Side chains at the interface: a nanobody against sporulation protein YabP

Target, sporulation protein YabP from Bacillota: MNDDLANLGQNIILEDRSKLSISGVEQVDNFNENTISLGTVRGGITIKGEDLNISKLNLEDGNVIIDGTINSITYINKEATGGKGGGFLGKMFK

Starting nanobody, the first template, with each chain numbered sequentially from its first residue: QVQLVESGGGSVQAGGSLRLSCAASGTISSFDGMGWFRQAPGKEREGVAALLTAFDFTYYADSVKGRFTVSLDNAKNTVYLQMNSLKPEDTALYYCAALELVTRGGYKQLEPAYWGQGTQVTVSA

Folding the sequences together gives this model.
């Protein structure tokens, strides 16, 4: 367990506009093929695109890998809405 | 359709270990993941751990992090929950479930689709 990883800052790496890696992710609030909304150590992030898919999600490490065509990556100053783990996990998971 | 059969429950003293198994019949690959849930008497069923096969996702509830490990044996079509350092508060009926990503309000959510019958875990002080 590496609590210090959450304090190392955040990286966003976009390769060929089709593979997006984000660190510091605390939760996934919403996702579908056009929109992915994340809660992160640096605030909310909304990704817009086409044929979006999450290929890796590790909430202990805070790493997410997203595939698809990326149209925009936007920070937002909004609290996450899905509770612990995010809205994607549903009520039975904390 | 898939059928899920849990095994491996039992009684153990605090500090002990148990490994639960959930054998799946049918097409486990048609689901997005497998999860373990538990329900203590008088409480709501709660998610304990999940492992998605569609993408590399593993989840653990805060109360079990570092003590429980979920894993999948593809050759046996079986998911496991290794429970170490057990505490009396882990006493519950444990269920495995097949999980699906289901669209609700335009967004995908992870939901149990099929449930096993449960296996009892009792941890004595």
């Amino acid at each position: 367990m590496n609590d210090d990883l959450a304090n190392l800052g955040q990286n966003i790496i976009l390769e060929d506009r089709s593979k997006l890696s984000i660190s510091g992710v605390e939760q996934v609030d919403n996702f579908n093929e056009n929109t992915i909304s994340l809660g992160t150590v640096r605030g909310g992030i909304t990704i817009k695109g086409e044929d979006l898919n999450i290929s890796k999600l590790n909430l202990e490490d805070g790493n997410v890998i997203i595939d698809g065509t990326i149209n925009s990556i936007t920070y937002i100053n909004k609290e996450a809405t899905g509770g612990k783990g995010g809205g994607f996990l549903g009520k039975m998971f904390k | 359709q898939v059928q899920l059969v849990e095994s491996g429950g039992g009684s153990v003293q605090a500090g002990g270990s148990l490994r639960l198994s959930c054998a799946a019949s049918g097409t486990i690959s048609s689901f997005d993941g497998m999860g373990w849930f538990r329900q203590a008497p008088g409480k709501e069923r709660e998610g304990v751990a999940a492992l998605l096969t569609a993408f590399d996702f593993t989840y653990y509830a805060d109360s079990v992090k570092g003590r429980f490990t979920v894993s999948l044996d593809n050759a046996k079509n079986t998911v496991y929950l290794q429970m170490n350092s057990l505490k009396p508060e882990d006493t519950a009926l444990y269920y495995c479930a097949a999980l699906e990503l289901v669209t609700r309000g335009g967004y995908k959510q992870l939901e149990p689709a099929y449930w096993g019958q449960g296996t009892q875990v009792t941890v004595s002080a």

Every structure and binding outcome described here comes from a structure prediction model, and none has been measured in a laboratory.

If asparagine in place of Tyr107 and phenylalanine in place of Lys108, both in CDR3, were the only differences from the template, would predicted binding remain the same?

Result: No, it is predicted to decrease, and by a large margin, so the template stays as it is. In the template, Tyr107 lies against the target's Asn30, Phe31, Asn32 and Thr35. Lys108 pairs backbone to backbone with target Phe31, rests on its ring and forms a salt bridge with target Glu33. The model finds no trustworthy placement for the candidate, so its new contacts cannot be read. Losing a positive charge opposite Glu33 may contribute, but the two mutations cannot be separated here.

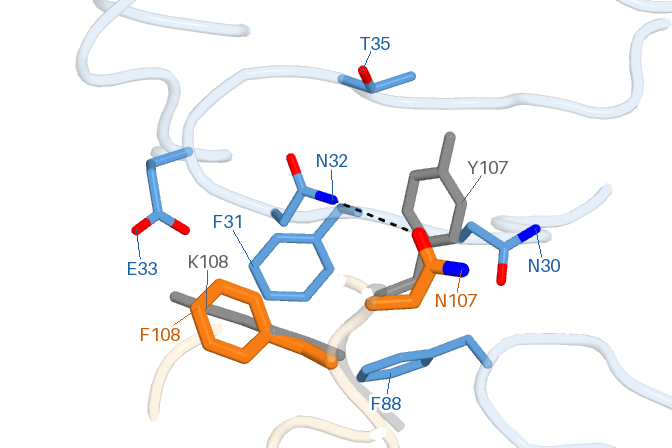
Asparagine in place of Tyr107 and phenylalanine in place of Lys108, with old side chains in gray, new ones in orange and target residues including Phe31, Asn32 and Glu33 in blue. Dashes in these pictures mark polar contacts in a single prediction; the text follows the consensus of the predictions, so the two can differ.

How does the candidate with isoleucine in place of Leu99, in CDR3, stack up against the template on predicted binding?

Result: Roughly level, so the template is kept. Leu99 only grazes the target's Phe93, while Ile99 rests on target Met92. Elsewhere, Phe55 gains a backbone hydrogen bond with target Leu57, but a few CDR2 contacts with target Ser55, Phe88 and Leu89 disappear. Leucine and isoleucine are equally greasy and the same size, which probably explains why so little changes.

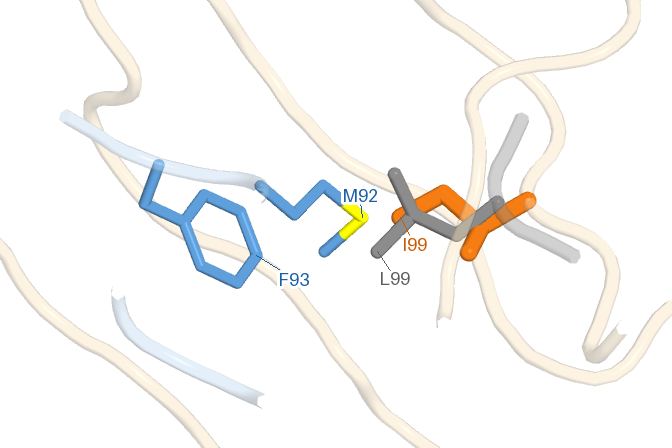
Isoleucine in place of Leu99, shown with the target's Met92 and Phe93.

Would leucine in place of Tyr59, in CDR2, together with glycine in place of Leu101, in CDR3, leave the binder binding the target any differently from the template?

Result: Yes, far more weakly, according to the prediction, and the template is unchanged. Tyr59 packs against target Leu89 and Phe93, and its side chain hydrogen-bonds to the backbone of target Lys94. Leu101 covers target Phe31. The candidate's pose is too uncertain to show what replaces these contacts. Leucine cannot make tyrosine's hydrogen bond and glycine has no side chain to pack, so either loss could plausibly hurt; this pair does not say which matters more.

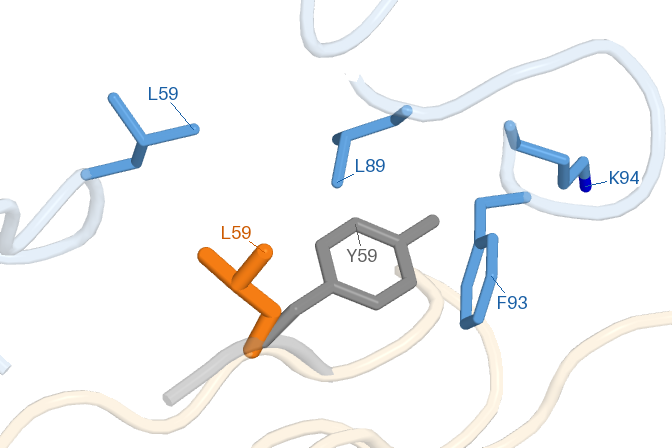
Leucine in place of Tyr59, laid onto the earlier design's pose, near the target's Leu59, Leu89, Phe93 and Lys94.

Does the candidate with tyrosine in place of Phe57, in CDR2, outperform the template at predicted binding?

Result: No, they perform alike, and the template is retained. Phe57 touches target Leu57, Leu59, Phe88 and Leu89; Tyr57 keeps only the first two. Contacts from Phe55 to target Ser55 and from Leu110 to target Phe88 also drop out. Tyrosine keeps the aromatic ring, which may be why the prediction holds up despite the thinner contacts.

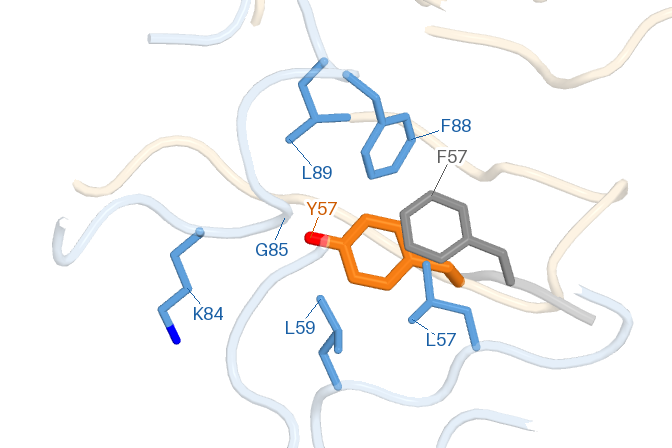
Tyrosine in place of Phe57, with target residues including Leu57, Leu59, Phe88 and Leu89.

In what direction, if any, would leucine in place of Tyr107, in CDR3, move predicted binding to the target?

Result: Downward, plainly, so the template does not change. Here Tyr107 is altered alone. Its ring spans target Asn30, Phe31, Asn32 and Thr35, a mixed patch of polar and greasy side chains. No reliable pose emerges with Leu107. A likely reason is that leucine, though greasy, lacks both the aromatic ring and the polar group that suit such a patch.

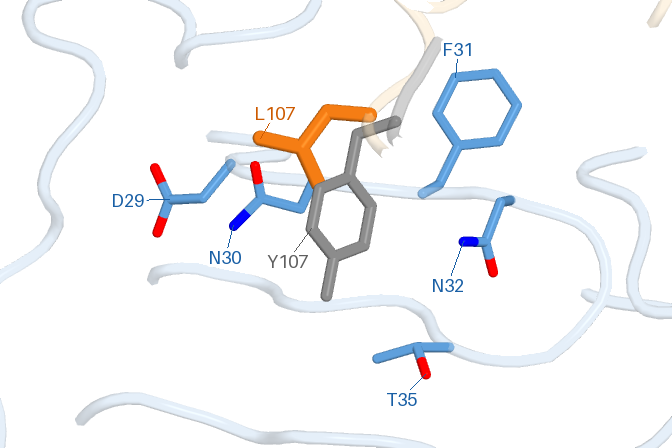
Leucine in place of Tyr107, laid onto the earlier design's pose, beside target residues including Asn30, Phe31, Asn32 and Thr35.

If histidine in place of Phe55 and valine in place of Tyr59, both in CDR2, were the only differences from the template, would predicted binding remain the same?

Result: No, it is expected to decrease greatly; the template stands. Phe55 packs against target Ile54, Ser55, Leu57 and Phe88, while Tyr59 covers target Leu89 and Phe93 and bonds to the backbone of Lys94. The model cannot place the candidate with confidence. Histidine is more polar than phenylalanine and valine is much smaller than tyrosine, so a weaker greasy contact is a reasonable inference, with the blame left undivided.

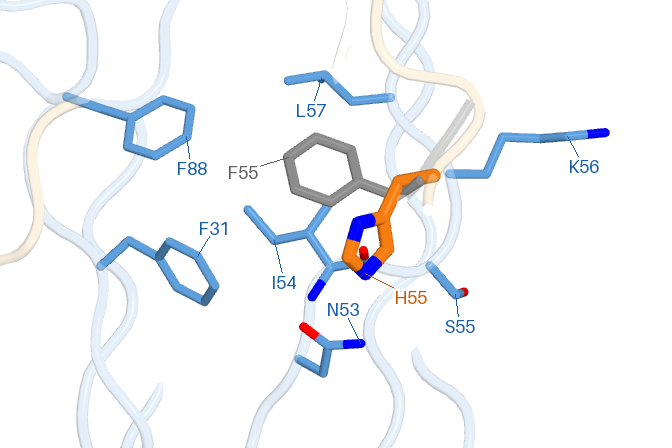
Histidine in place of Phe55, with target residues including Ile54, Ser55, Leu57 and Phe88.

How does the candidate with tyrosine in place of Leu110, in CDR3, stack up against the template on predicted binding?

Result: Ahead of it, so this candidate becomes the new template. Both residues pair backbone to backbone with target Phe88 and pack on its side chain. Leu110 also touches target Leu89, whereas Tyr110 reaches target Met92. Around it, Leu52 gains target Leu89, Phe57 gains Asn58 and Tyr59 gains Leu59, while Phe37 loses Phe93, Phe55 loses Ser55 and Phe57 loses Phe88. The larger aromatic side chain probably suits this greasy surface.

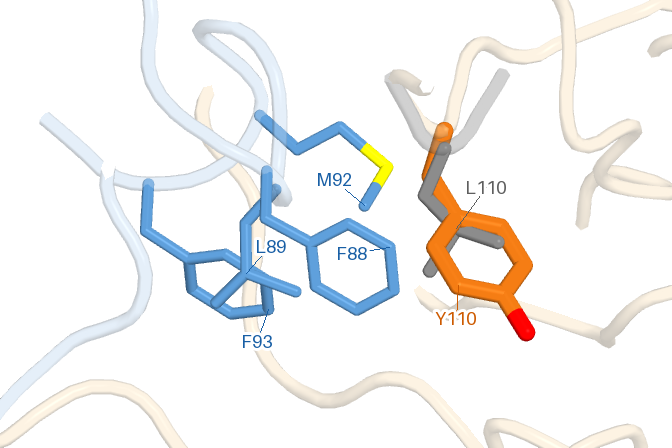
Tyrosine in place of Leu110, shown with the target's Phe88, Leu89, Met92 and Phe93.

Would aspartate in place of Tyr107 and tryptophan in place of Lys108, both in CDR3, leave the binder binding the target any differently from the template?

Result: Yes, far more weakly, by the model's estimate, so the Tyr110 template carries on. Tyr107 still covers target Asn30, Phe31, Asn32 and Thr35, and Lys108 still pairs through its backbone with target Phe31 and packs on it. The candidate yields no dependable pose. Aspartate puts a negative charge where an aromatic ring sat beside Phe31, a probable handicap, though Trp108 may share the responsibility.

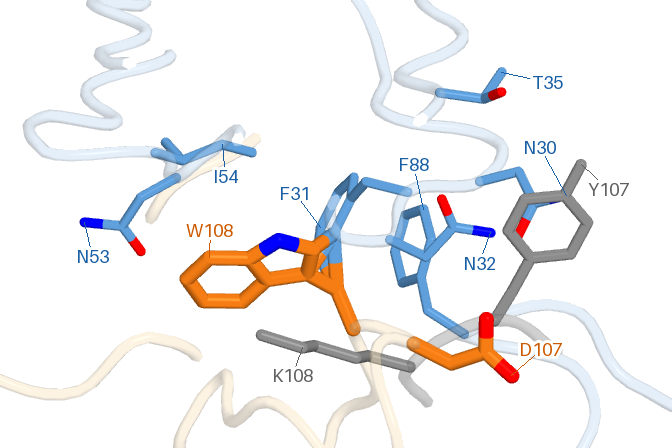
Aspartate in place of Tyr107 and tryptophan in place of Lys108, with target residues including Asn30, Phe31, Asn32 and Thr35.

Does the candidate with leucine in place of Tyr59, this time alone, outperform the template at predicted binding?

Result: No, it underperforms, and the template remains. Tyr59 now packs on target Leu59, Leu89 and Phe93; Leu59 of the binder keeps only Phe93. The whole pose shifts, with Tyr110 gaining target Leu89 and Pro112 losing Met92. Leucine's smaller, non-aromatic side chain probably covers less of this pocket.

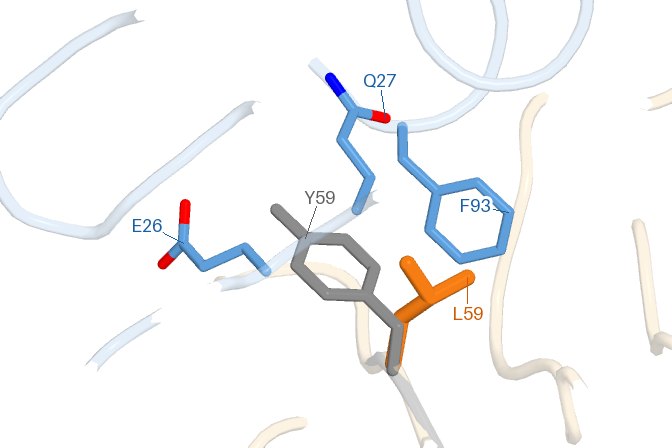
Leucine in place of Tyr59, with the old binder laid onto the new pose, near the target's Glu26, Gln27 and Phe93.

In what direction, if any, would threonine in place of Tyr110, in CDR3, move predicted binding to the target?

Result: Downward, and steeply, so Tyr110 is kept. Thr110 preserves the backbone pairing with target Phe88 and adds a side-chain hydrogen bond to that residue's backbone. It packs on target Leu89, but gives up Tyr110's packing on Phe88 and Met92. Other residues gain and lose contacts too. The likeliest reading is that one extra hydrogen bond does not repay the loss of a large aromatic side chain.

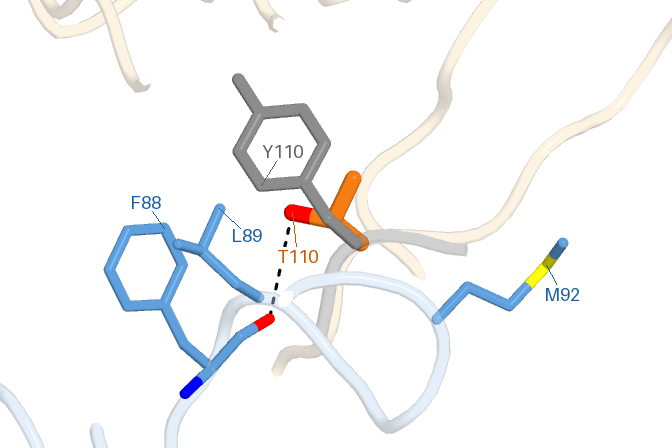
Threonine in place of Tyr110, shown with the target's Phe88, Leu89 and Met92.

If isoleucine in place of Leu101 and arginine in place of Tyr107, both in CDR3, were the only differences from the template, would predicted binding remain the same?

Result: No, it is predicted to decrease, and the template is untouched. Ile101 holds the contact with target Phe88 that Leu101 makes. Arg107 keeps only target Asn30, losing Phe31, Asn32 and Thr35. Lys108 gains a salt bridge with target Glu33 and Tyr110 gains Leu89, while Pro112 loses Met92. The shrunken contact at position 107 is the clearest deficit, although the mutations were made together.

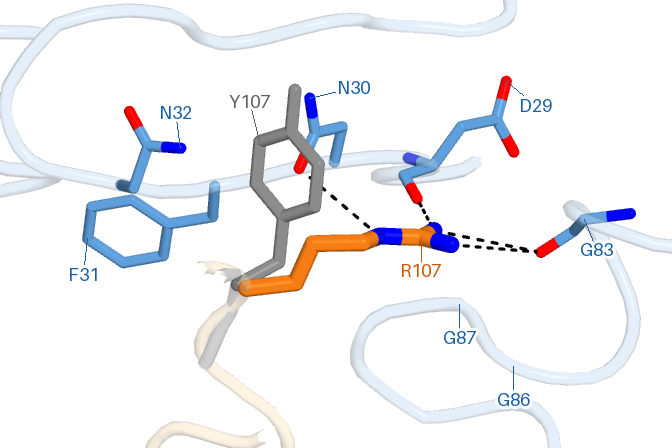
Arginine in place of Tyr107, with target residues including Asn30, Phe31 and Asn32.

How does the candidate with glycine in place of Phe57, in CDR2, and phenylalanine in place of Tyr107, in CDR3, stack up against the template on predicted binding?

Result: Behind it, so the template holds. Phe107 touches the same four target residues as Tyr107. Phe57 packs on target Asn58, Leu59 and Glu60, whereas Gly57 scarcely meets Leu57. New contacts appear nearby, including a salt bridge between Asp56 and target Lys56, but Ala61 loses Phe93 and Tyr110 loses Met92. The missing side chain at position 57 is a plausible cause, not an isolated one.

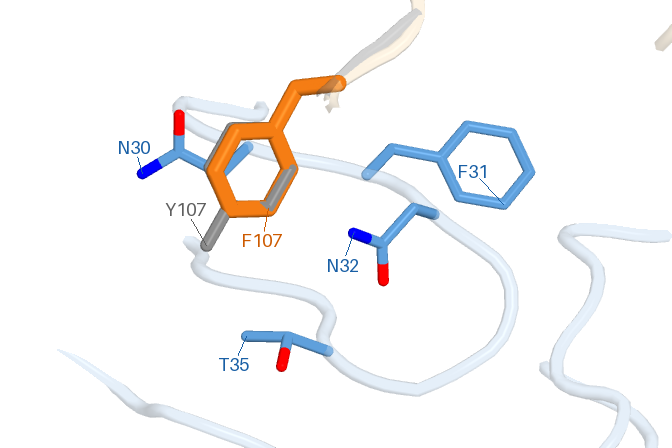
Phenylalanine in place of Tyr107, shown with the target's Asn30, Phe31, Asn32 and Thr35.

Would isoleucine in place of Phe55, in CDR2, and isoleucine in place of Pro112, in CDR3, leave the binder binding the target any differently from the template?

Result: Yes, much more weakly, in the model's view, and the template survives. Phe55 packs on target Phe31, Ile54, Leu57 and Phe88, and Pro112 on Met92. The candidate's placement is too unsure to interpret. Isoleucine is greasy but not aromatic, which may cost contact at position 55; the share owed to Pro112 is unknown.

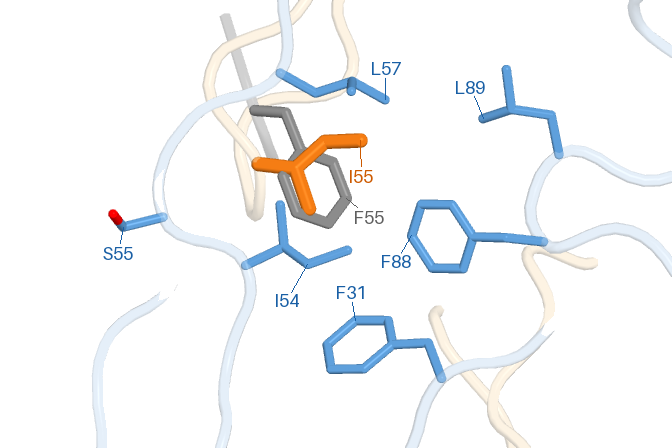
Isoleucine in place of Phe55, with target residues including Phe31, Ile54, Leu57 and Phe88.

Does the candidate with arginine in place of Tyr107, now the sole mutation, outperform the template at predicted binding?

Result: No, it underperforms badly, leaving the template in place. Tyr107's contacts with target Asn30, Phe31, Asn32 and Thr35 have no readable replacement, because the pose is unreliable. Swapping a neutral aromatic side chain for a charged, flexible one probably suits this patch poorly. Why the drop is larger than when Ile101 accompanied Arg107 is not explained by the contacts.

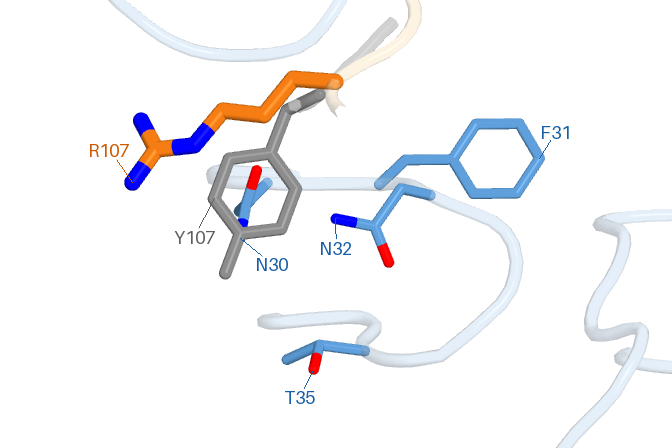
Arginine in place of Tyr107, shown with the target's Asn30, Phe31, Asn32 and Thr35.

In what direction, if any, would phenylalanine in place of Tyr110, in CDR3, move predicted binding to the target?

Result: Downward, by a large margin, so Tyr110 stays. Tyr110 pairs through its backbone with target Phe88 and packs on Phe88 and Met92. Phe110 keeps the ring and loses only the hydroxyl, yet no confident placement results. The template shows no hydrogen bond from that hydroxyl to the target, so the contacts do not account for the fall.

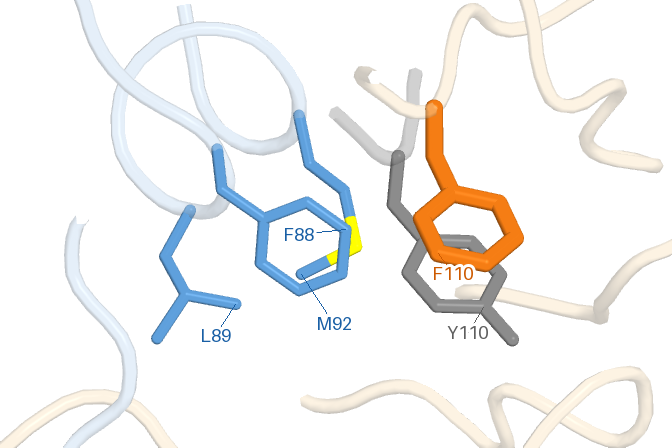
Phenylalanine in place of Tyr110, shown with the target's Phe88, Leu89 and Met92.

If tyrosine in place of Phe55 and tyrosine in place of Phe57, both in CDR2, were the only differences from the template, would predicted binding remain the same?

Result: No, it is predicted to increase, and the candidate becomes the template. Tyr55 keeps target Ile54, Leu57 and Phe88, trades Phe31 for Ser55 and Lys56, and adds a side-chain hydrogen bond to the backbone of Ile54. Tyr57 keeps Asn58 and Leu59, loses Glu60, and its side chain bonds to the backbone of Leu59. Aromatic packing plus new polar contacts probably helps, but the gain belongs to the pair.

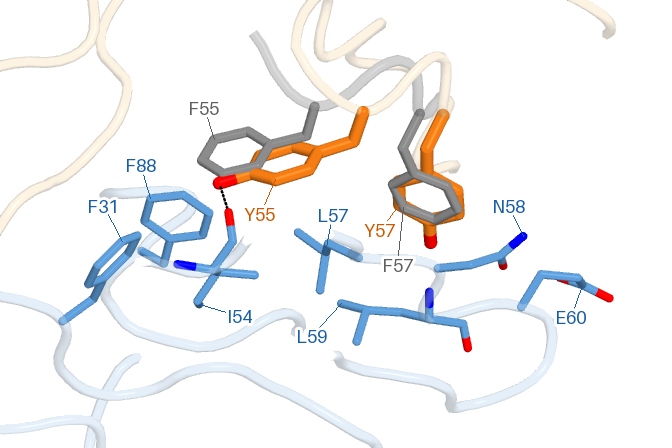
Tyrosine in place of Phe55 and of Phe57, with target residues including Ile54, Leu57, Asn58, Leu59 and Phe88.

This last template is the best design overall, predicted to bind far better than the starting nanobody. It carries tyrosine at positions 55, 57 and 110: QVQLVESGGGSVQAGGSLRLSCAASGTISSFDGMGWFRQAPGKEREGVAALLTAYDYTYYADSVKGRFTVSLDNAKNTVYLQMNSLKPEDTALYYCAALELVTRGGYKQYEPAYWGQGTQVTVSA

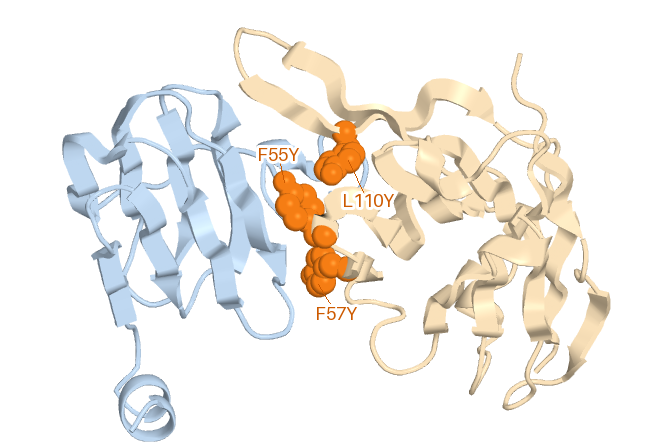
The whole final complex, with the target in pale blue, the binder in pale orange and the side chains that differ from the start as orange spheres.

What does this target want from a binder? The predictions favor broad aromatic side chains that also carry a polar group, set against a greasy surface formed by the target's Phe88, Leu89, Met92 and Phe93 and against the neighboring strands.

In CDR3, they favor keeping Tyr107 over target Asn30, Phe31, Asn32 and Thr35. Leucine and arginine each fail there alone, and asparagine and aspartate fail in company. Phenylalanine keeps the contacts but was never tried by itself. Tyrosine is also favored at position 110, above leucine, threonine and, for reasons unexplained, phenylalanine. Lys108 is worth keeping opposite target Glu33, though its replacements always came with a change at Tyr107.

In CDR2, tyrosine at position 59 is favored over leucine; valine was tried only alongside another mutation. Tyrosines at 55 and 57 are favored together. At 57, tyrosine alone made no difference in the starting design, which hints, without proving, that position 55 or the combination matters more. Histidine or isoleucine at 55 and glycine at 57 all belonged to losing pairs, so they are best avoided, with some doubt. Position 99 looks tolerant of a leucine-to-isoleucine swap, while Leu101 and Pro112 were never tested alone.